# Substitutions in a nanobody against a hemerythrin-like protein

A tryptophan stands out on the helical surface of this target, a hemerythrin-like domain-containing protein from Pseudomonadota, with leucines and acidic residues nearby. The binder was a 126-residue nanobody. All structures and outcomes here were computed rather than measured, so real binding may differ.

Target sequence: MSAAPVSIAIFEFLDSTHQDIQDHVRQLHGLVDAIESDGLNAATRALARRVLNYFNTEARQHHLDEEKHIFPALLASQDAEVAQAAEHLIQDHGWLEENWIQIAPSLEAATNGNLWFDPAELRHALKVFEALYLDHILLEESLAYPEAKKRMKGIDTIGMGREMARRRVMAQDEVRALA

Starting nanobody: EVQLLESGGGLVQPGGSLRLSCAASGFLLRFNYMSWVRQAPGKGPEWVSGILGLLGTTYYADSVQGRFTISRDNSKNTLYLQMNSLRAEDTAVYYCARMSGPPIFGRFDPNDVDSRGQGTLVTVSS

Predicted complex (target, then binder):
Amino acid sequence: MSAAPVSIAIFEFLDSTHQDIQDHVRQLHGLVDAIESDGLNAATRALARRVLNYFNTEARQHHLDEEKHIFPALLASQDAEVAQAAEHLIQDHGWLEENWIQIAPSLEAATNGNLWFDPAELRHALKVFEALYLDHILLEESLAYPEAKKRMKGIDTIGMGREMARRRVMAQDEVRALA
Amino acid sequence: EVQLLESGGGLVQPGGSLRLSCAASGFLLRFNYMSWVRQAPGKGPEWVSGILGLLGTTYYADSVQGRFTISRDNSKNTLYLQMNSLRAEDTAVYYCARMSGPPIFGRFDPNDVDSRGQGTLVTVSS
């Protein structure tokens, strides 16, 4: 085991979530392809449901992980580039979520067997969504995460992991209560 | 303080070329959504082209696709628009703009602008 303890595990989790996001973006593109070729069937509806749930839940939780535990120290940085990057990343979370709000109704319709939307227009929206996410992830991994790692040396990150886990449990409870 | 200074406009014959420049200060281009927006006499603003993020993904209005190229030099914090095969309908004041948000369906809204410069006039005329 490395002497690089809990803070490294947090960033490994955050990096793995970036892979998950990219995988689900690829699944979105695959879904549009499948709808265009085969229409709505049990497989395409199930895929639509899985991707819809992912971006409605896990992707939002990832943004909160960063906003609560990563970005605050970067915003306070005396290095103007670091602070501007953090400001941009927070703004990007808002734009990614708004872009998802434009996409989500089409997926919701697909899960219900309803193809009232134009798959070609959906594909155009997905291309923008993908570009925003890839650029966002690149900035996080190339600048924000390295800078945050420097600032988190010697800091107890067990509380961060606990908050991340608790927030996900509370979000699940809220979904069940509304169902 | 945010500043955007456009240059490179002028009079050019149809079929000609011009290169516009926009020097930015007070913010970093690579962390912002940047566009060229133009306004012809008596018309509302029209979005022309945009570039965003570290990856520099580019977007073009249908009317300029294949003729115009947006680019930037991040080390000089400068945005460019290379305009080829110019037409009379390209006559307008061209503004360098920092956009309030990302494109929607691959297009920026020319009215959602945080900041823009004073513009540079391009006249395409015989």
């Amino acid at each position: 085991m490395s002497a690089a303890p809990v803070s490294i595990a947090i960033f490994e989790f955050l990096d793995s979530t970036h892979q998950d996001i990219q995988d689900h973006v690829r699944q979105l593109h695959g879904l549009v392809d499948a709808i265009e070729s085969d229409g709505l069937n049990a497989a395409t509806r199930a895929l639509a449901r899985r991707v819809l749930n992912y971006f409605n839940t896990e992707a939002r939780q990832h943004h909160l992980d960063e906003e609560k535990h990563i970005f605050p120290a970067l915003l306070a940085s005396q290095d103007a580039e670091v602070a501007q990057a953090a400001e941009h990343l927070i703004q990007d979370h808002g734009w990614l979520e708004e872009n998802w709000i434009q996409i989500a109704p089409s997926l919701e319709a697909a899960t219900n067997g309803n193809l009232w939307f134009d798959p070609a227009e959906l594909r155009h929206a997905l291309k923008v969504f993908e570009a925003l996410y890839l650029d966002h992830i690149l900035l996080e991994e190339s600048l924000a995460y390295p800078e945050a790692k420097k600032r988190m040396k010697g800091i107890d990150t067990i509380g961060m992991g606990r908050e991340m886990a608790r927030r996900r449990v509370m979000a699940q409870d809220e979904v069940r209560a509304l169902a | 303080e945010v500043q955007l200074l456009e240059s490179g406009g002028g009079l050019v014959q149809p079929g000609g070329s011009l290169r516009l420049s926009c020097a930015a200060s007070g913010f970093l281009l690579r962390f912002n959504y940047m566009s060229w927006v133009r306004q012809a006499p008596g018309k509302g603003p029209e979005w022309v082209s945009g570039i965003l993020g570290l990856l520099g993904t580019t977007y073009y209005a249908d009317s300029v696709q294949g003729r115009f190229t947006i680019s930037r030099d991040n080390s000089k914090n400068t945005l460019y628009l290379q305009m080829n095969s110019l037409r009379a309908e390209d006559t307008a004041v061209y503004y360098c703009a920092r956009m309030s948000g990302p494109p929607i369906f691959g297009r920026f809204d020319p009215n959602d602008v945080d900041s823009r410069g004073q513009g540079t006039l391009v006249t395409v005329s015989s």

Numbering runs sequentially along each chain, with no antibody scheme. Initially, the binder's CDR1 set Leu28, Arg30 and Phe31 around the target's Glu81, and Tyr33 against its Trp95. In CDR2, Leu54 and Leu55 made backbone hydrogen bonds to target Asp135. In CDR3, Pro102 met target Trp95 and Leu132.

Each design was built on the best so far, called the parent. Substitutions are always in the binder, and the residues they contact are the target's.

## 1. Y33A and Y59R

The predicted affinity of the Y33A/Y59R variant came out even with the parent's. Tyr33 had touched His88, Trp95 and Leu132 and hydrogen-bonded to Asp92, whereas alanine kept only Trp95. Position 59 lost faint contacts, and binder Pro102 traded target Leu132 for Glu98. The tyrosine's extra contacts seemed dispensable, but the parent stayed.

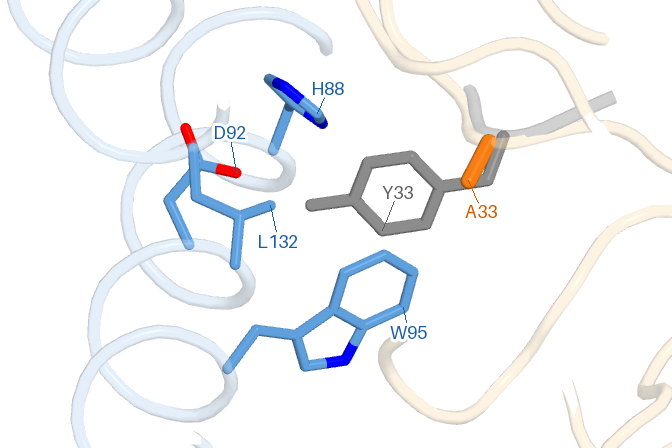
Y33A beside His88, Asp92, Trp95 and Leu132, with the old side chain gray, the new one orange and target residues blue. In every panel, a dashed line is a polar contact in that particular model; the description keeps to bonds found in a majority of the models.

## 2. L28N and L55G

With L28N and L55G, the modelled interface bound about the same, and neither was kept. Asn28 only grazed Glu81 and Gln84, while Gly55 lost the leucine's packing but retained its backbone bond to Asp135. Binder Phe31 also lost packing. New contacts from binder Leu52 and Gly53 may have compensated.

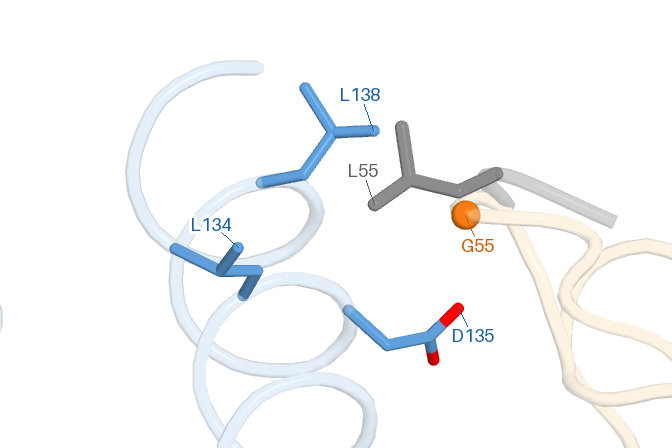
L55G beside target Leu134, Asp135 and Leu138.

## 3. Y33W and Y59S

Compared with the parent, Y33W/Y59S was judged worse in predicted binding. Tryptophan still met His88 and Trp95 but lost Leu132 and the Asp92 bond, and Ser59 made no lasting contact. Binder Leu28, Phe31 and Pro103 also lost contacts, perhaps because the larger ring disturbed the fit.

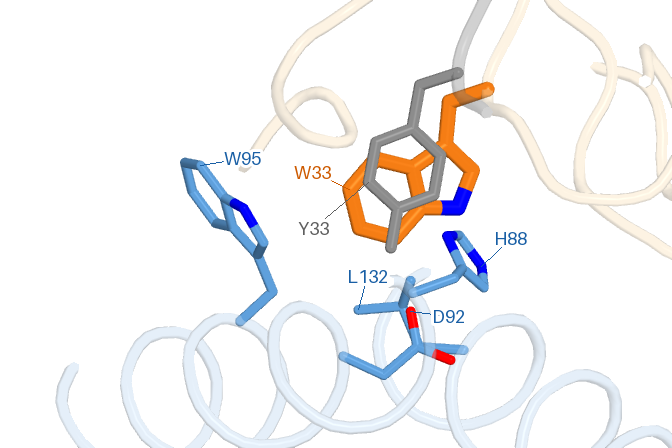
Y33W beside target His88, Asp92, Trp95 and Leu132.

## 4. I104A and D112N

In computed affinity, I104A/D112N came out ahead and became the parent. Neither original residue had held a steady contact. Afterwards Ala104 merely brushed target Gln102, and Asn112 still had no stable partner, so the contacts do not explain the gain.

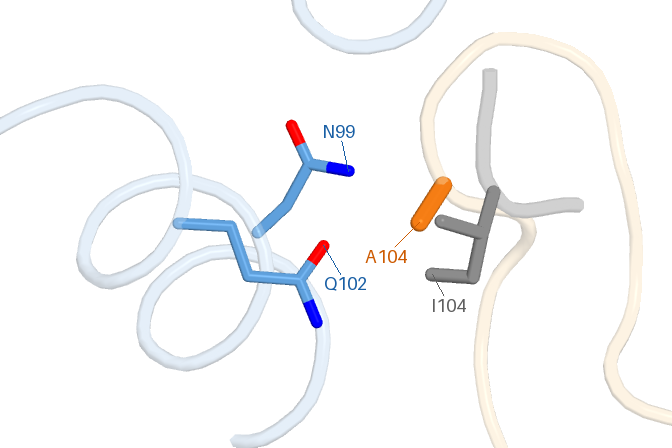
I104A near target Asn99 and Gln102.

## 5. P103R and G106I

For P103R/G106I, the interface was predicted to bind worse. Arg103 exchanged proline's contact with Val128 for a salt bridge to Glu98, and Ile106 lay against His124 and Val128, where glycine had hardly reached. However, binder Leu28 lost its backbone bond to Gln84 and binder Phe105 left Ala125, losses that may have outweighed the additions.

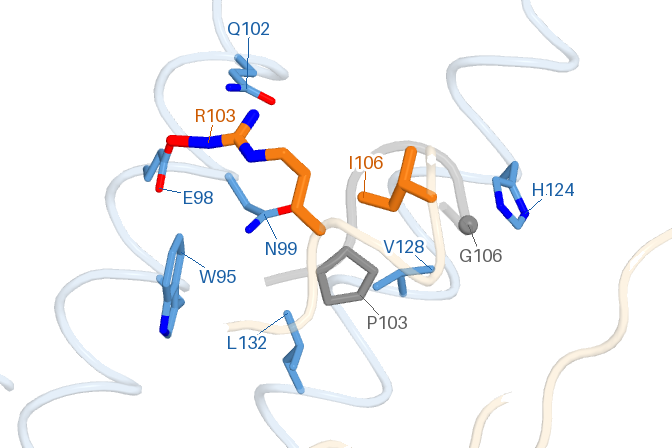
G106I and P103R with target residues including Glu98, His124 and Val128.

## 6. G101Y and F105V

Against the parent, the expected binding of G101Y/F105V was far worse. Gly101 had skimmed Trp95 and Phe105 had rested on Ala125, but the variant could not be placed reliably on the target. Tyrosine may have crowded a spot suited to glycine, though the two substitutions were not separated.

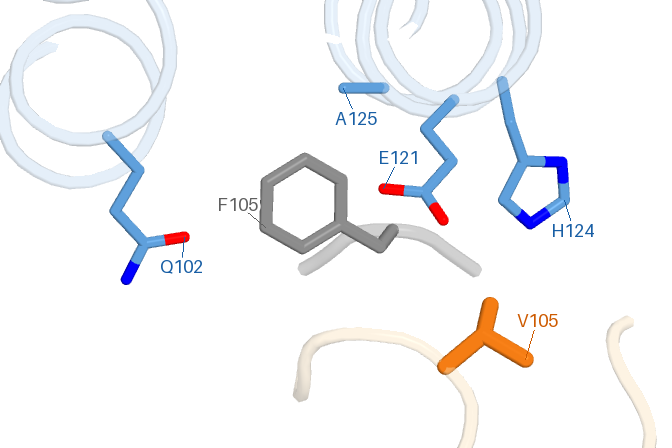
F105V laid onto the parent's pose, near target Gln102, Glu121, His124 and Ala125.

## 7. P102S and F105L

The predicted affinity of P102S/F105L came out ahead, and both were carried forward. In the parent, Pro102 had contacted only Trp95. Serine kept that, reached Leu132 and hydrogen-bonded to Asn99. Position 105 moved from Ala125 to His124, and binder Leu52 gained target Ala131. A small polar residue plausibly suited this edge of the hydrophobic patch, although either substitution could have contributed.

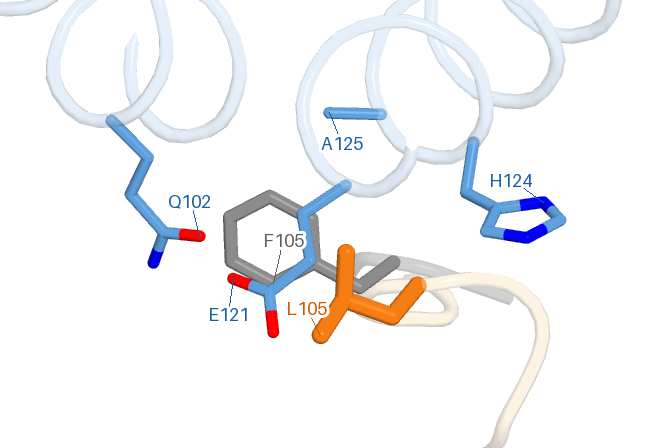
F105L near target Gln102, Glu121, His124 and Ala125.

## 8. F31Y and S100W

With F31Y and S100W, the modelled interface bound far worse. Tyr31 gained a hydrogen bond to Glu81 but lost phenylalanine's packing against Gln84, Ala85 and His88. Trp100, like the serine before it, made only glancing contact. Accommodating the new hydroxyl may have pulled the ring at 31 out of place.

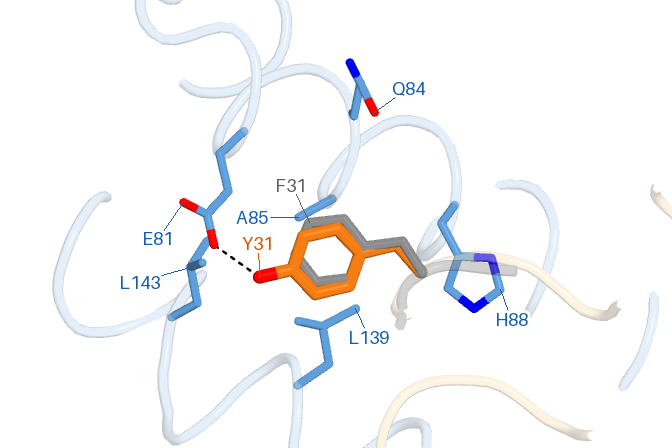
F31Y among target Glu81, Gln84, Ala85, His88, Leu139 and Leu143.

## 9. L28T, R107F and F108Y

The L28T/R107F/F108Y variant was judged a worse binder than the parent in the prediction. Thr28 replaced packing on Glu81 with hydrogen bonds to Gln84. Positions 107 and 108, previously unengaged, reached Val128, the latter only faintly. The pose shifted and binder Tyr33 lost target His88 and Asp92, suggesting that the new contacts came at the expense of the overall fit.

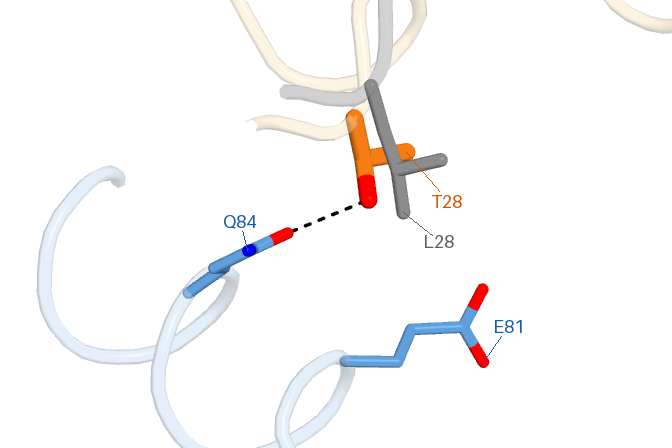
L28T beside target Glu81 and Gln84.

## 10. L55Y and S102L

In expected affinity, L55Y/S102L fell far behind the parent. Leu55 had nestled against Leu134, Asp135 and Leu138, and Ser102 had bonded to Asn99. No dependable pose emerged for the variant, so crowding by the larger side chains is only a possible explanation.

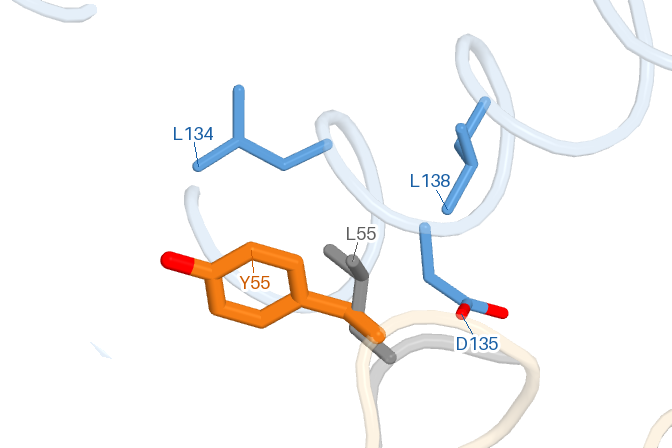
L55Y beside target Leu134, Asp135 and Leu138.

## 11. L54K and G101L

For L54K/G101L, the interface was computed to bind far worse. Its placement was too uncertain to read contacts from. Lysine put a charge where leucine had lain against Leu138 and Leu139, and Leu101 added bulk where glycine had skirted Trp95. Either could have been responsible.

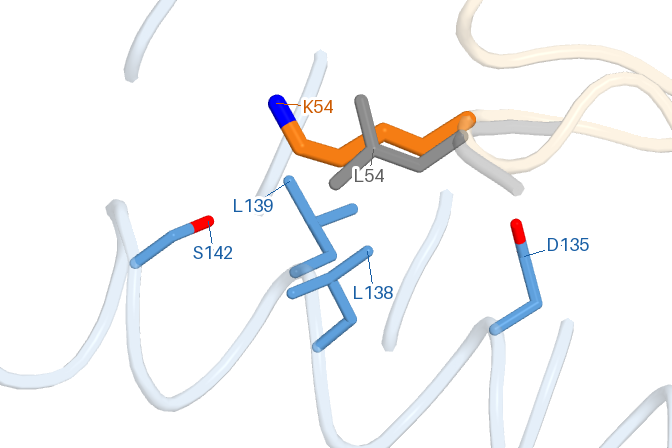
L54K near target Asp135, Leu138, Leu139 and Ser142.

## 12. L28T, F31L and A104P

Set against the parent, L28T/F31L/A104P was judged far worse in predicted binding. Leu31 kept Leu139 and the backbone bond to His88 but lost the ring's packing from Glu81 to His88. Thr28 swapped Glu81 for a bond to Gln84, Pro104 grazed target Gln102, and binder Tyr33 lost much of its contact. As in design 8, phenylalanine appeared hard to replace, though it was never changed alone.

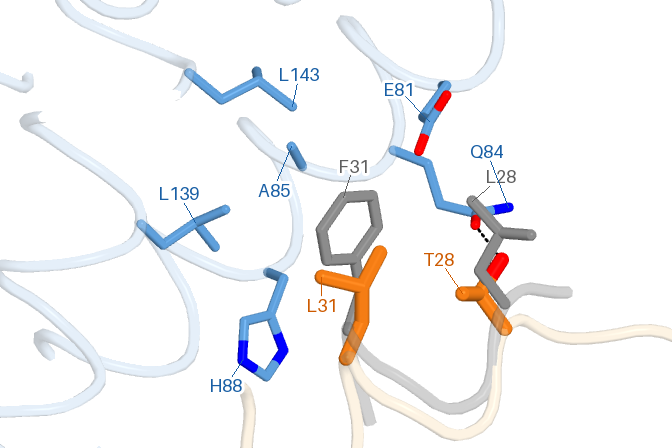
F31L and L28T with target residues including Glu81, Gln84, His88 and Leu139.

## 13. Y33W and Y59N

The modelled affinity of Y33W/Y59N came out far behind. Trp33 held Trp95 and Leu132 but lost His88 and Asp92. Asn59 gave up tyrosine's contact with Val128, and binder Ser102 lost target Leu132. Both designs with Trp33 also replaced Tyr59, so the blame could lie at either position.

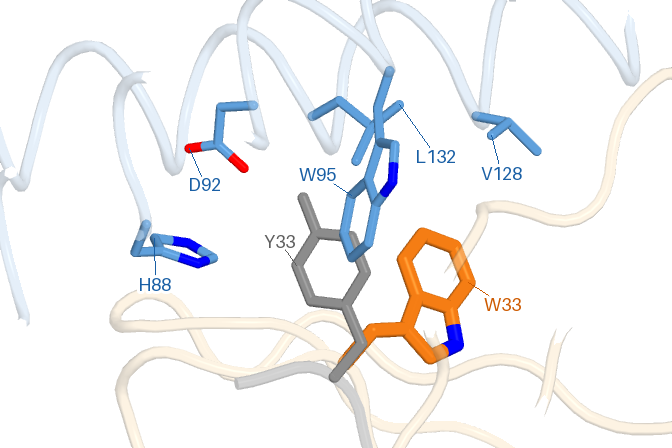
Y33W near target His88, Asp92, Trp95, Val128 and Leu132.

## 14. L28N and S102V

With L28N and S102V, the interface was expected to bind far worse. Asn28 traded Glu81 packing for a backbone bond to Gln84. Val102 still touched Trp95 and Leu132, but the Asn99 bond disappeared. Since L28N had been tolerated in design 2, albeit in another background, losing serine's hydroxyl seemed the likelier cause.

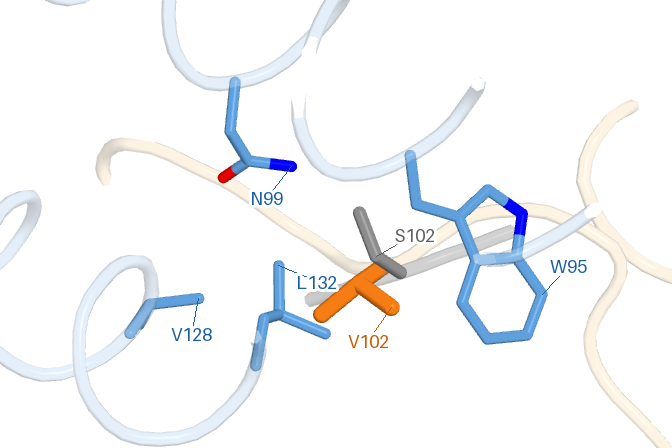
S102V beside target Trp95, Asn99, Val128 and Leu132.

## 15. G26V, F27L and Y33T

The predicted binding of G26V/F27L/Y33T was judged better, making it the new parent. Val26 formed a backbone hydrogen bond to Gln84 that glycine had lacked, and binder Leu28 added packing there, while position 27 still only brushed it. Thr33 kept just Trp95, as alanine had in design 1. A closer fit of CDR1 around target Gln84 may explain the gain, but no substitution was isolated.

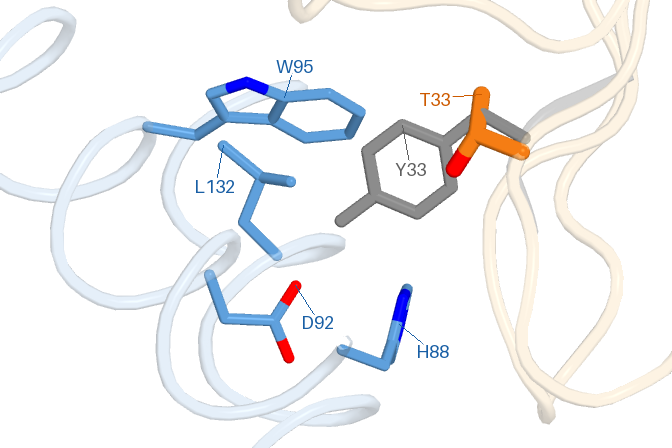
Y33T beside target His88, Asp92, Trp95 and Leu132.

## 16. L27F, L55G and S102V

In computed affinity, L27F/L55G/S102V trailed the parent by a wide margin. It gave no trustworthy pose. Position 27 had been peripheral, so removing both Leu55's side chain and the Ser102 hydroxyl near target Asn99 seemed a more plausible cause.

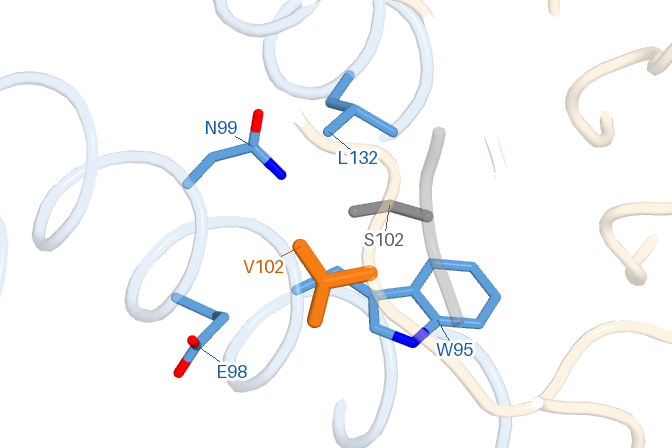
S102V near target Trp95, Glu98, Asn99 and Leu132.

## 17. L28Y and S102L

For L28Y/S102L, the modelled interface bound far worse. Tyr28 preserved leucine's contacts with Glu81 and Gln84. Leu102 pressed against Trp95, Asn99 and Leu132 but lacked serine's hydrogen bond, and binder Leu105 picked up target His124. Extra packing apparently could not replace a polar partner for Asn99.

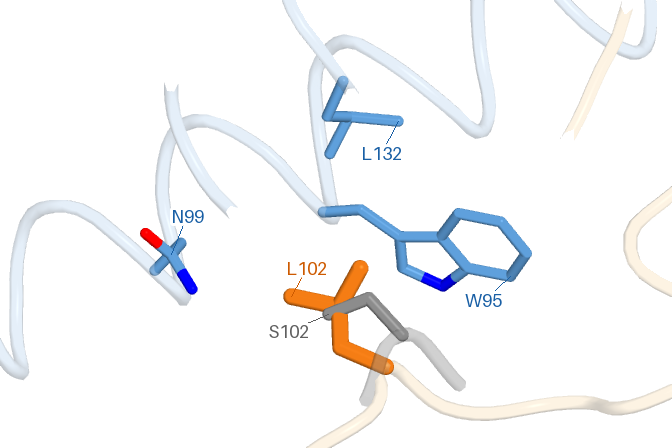
S102L beside target Trp95, Asn99 and Leu132.

## The resulting nanobody

Design 15 was the best overall, with a confidently modelled interface and far better predicted binding than the start. It carried G26V, F27L, Y33T, P102S, I104A, F105L and D112N.

Final sequence: EVQLLESGGGLVQPGGSLRLSCAASVLLLRFNTMSWVRQAPGKGPEWVSGILGLLGTTYYADSVQGRFTISRDNSKNTLYLQMNSLRAEDTAVYYCARMSGSPALGRFDPNNVDSRGQGTLVTVSS

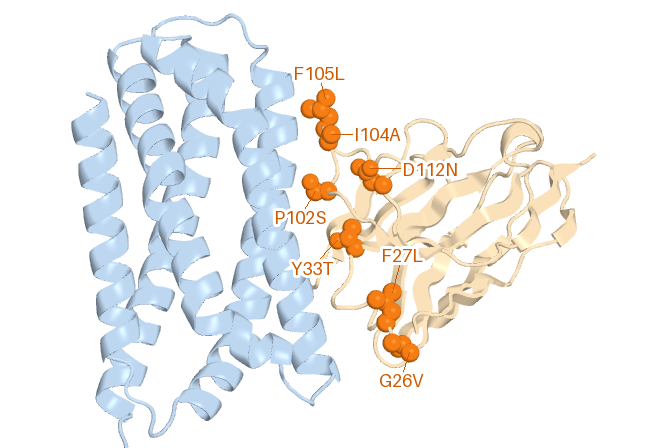
The final complex, with the target pale blue, the binder pale orange and side chains that differ from the start as orange spheres.

## What this target wants from a binder

In CDR1, the predictions favored backbone hydrogen bonds from Val26 and Leu28 to target Gln84, an Arg30 salt bridge to Glu81, and the Phe31 ring spanning target Ala85 and Leu139. A small residue at binder position 33 sufficed against Trp95.

In CDR2, they favored leucines at 52, 54 and 55 covering the target's hydrophobic residues from Ala131 to Leu139, with the backbone bonding to Asp135. In CDR3, they favored a small polar serine at 102, touching target Trp95 while bonding to Asn99, and Pro103 against target Val128.

Because substitutions always came in groups, the warnings are inferences. The predictions disfavored designs with bulk at binder position 101, valine or leucine at 102, tryptophan at 33, lysine at 54, or tyrosine or leucine at 31. They favored a well-seated binder with its polar contacts satisfied over one that simply added larger side chains.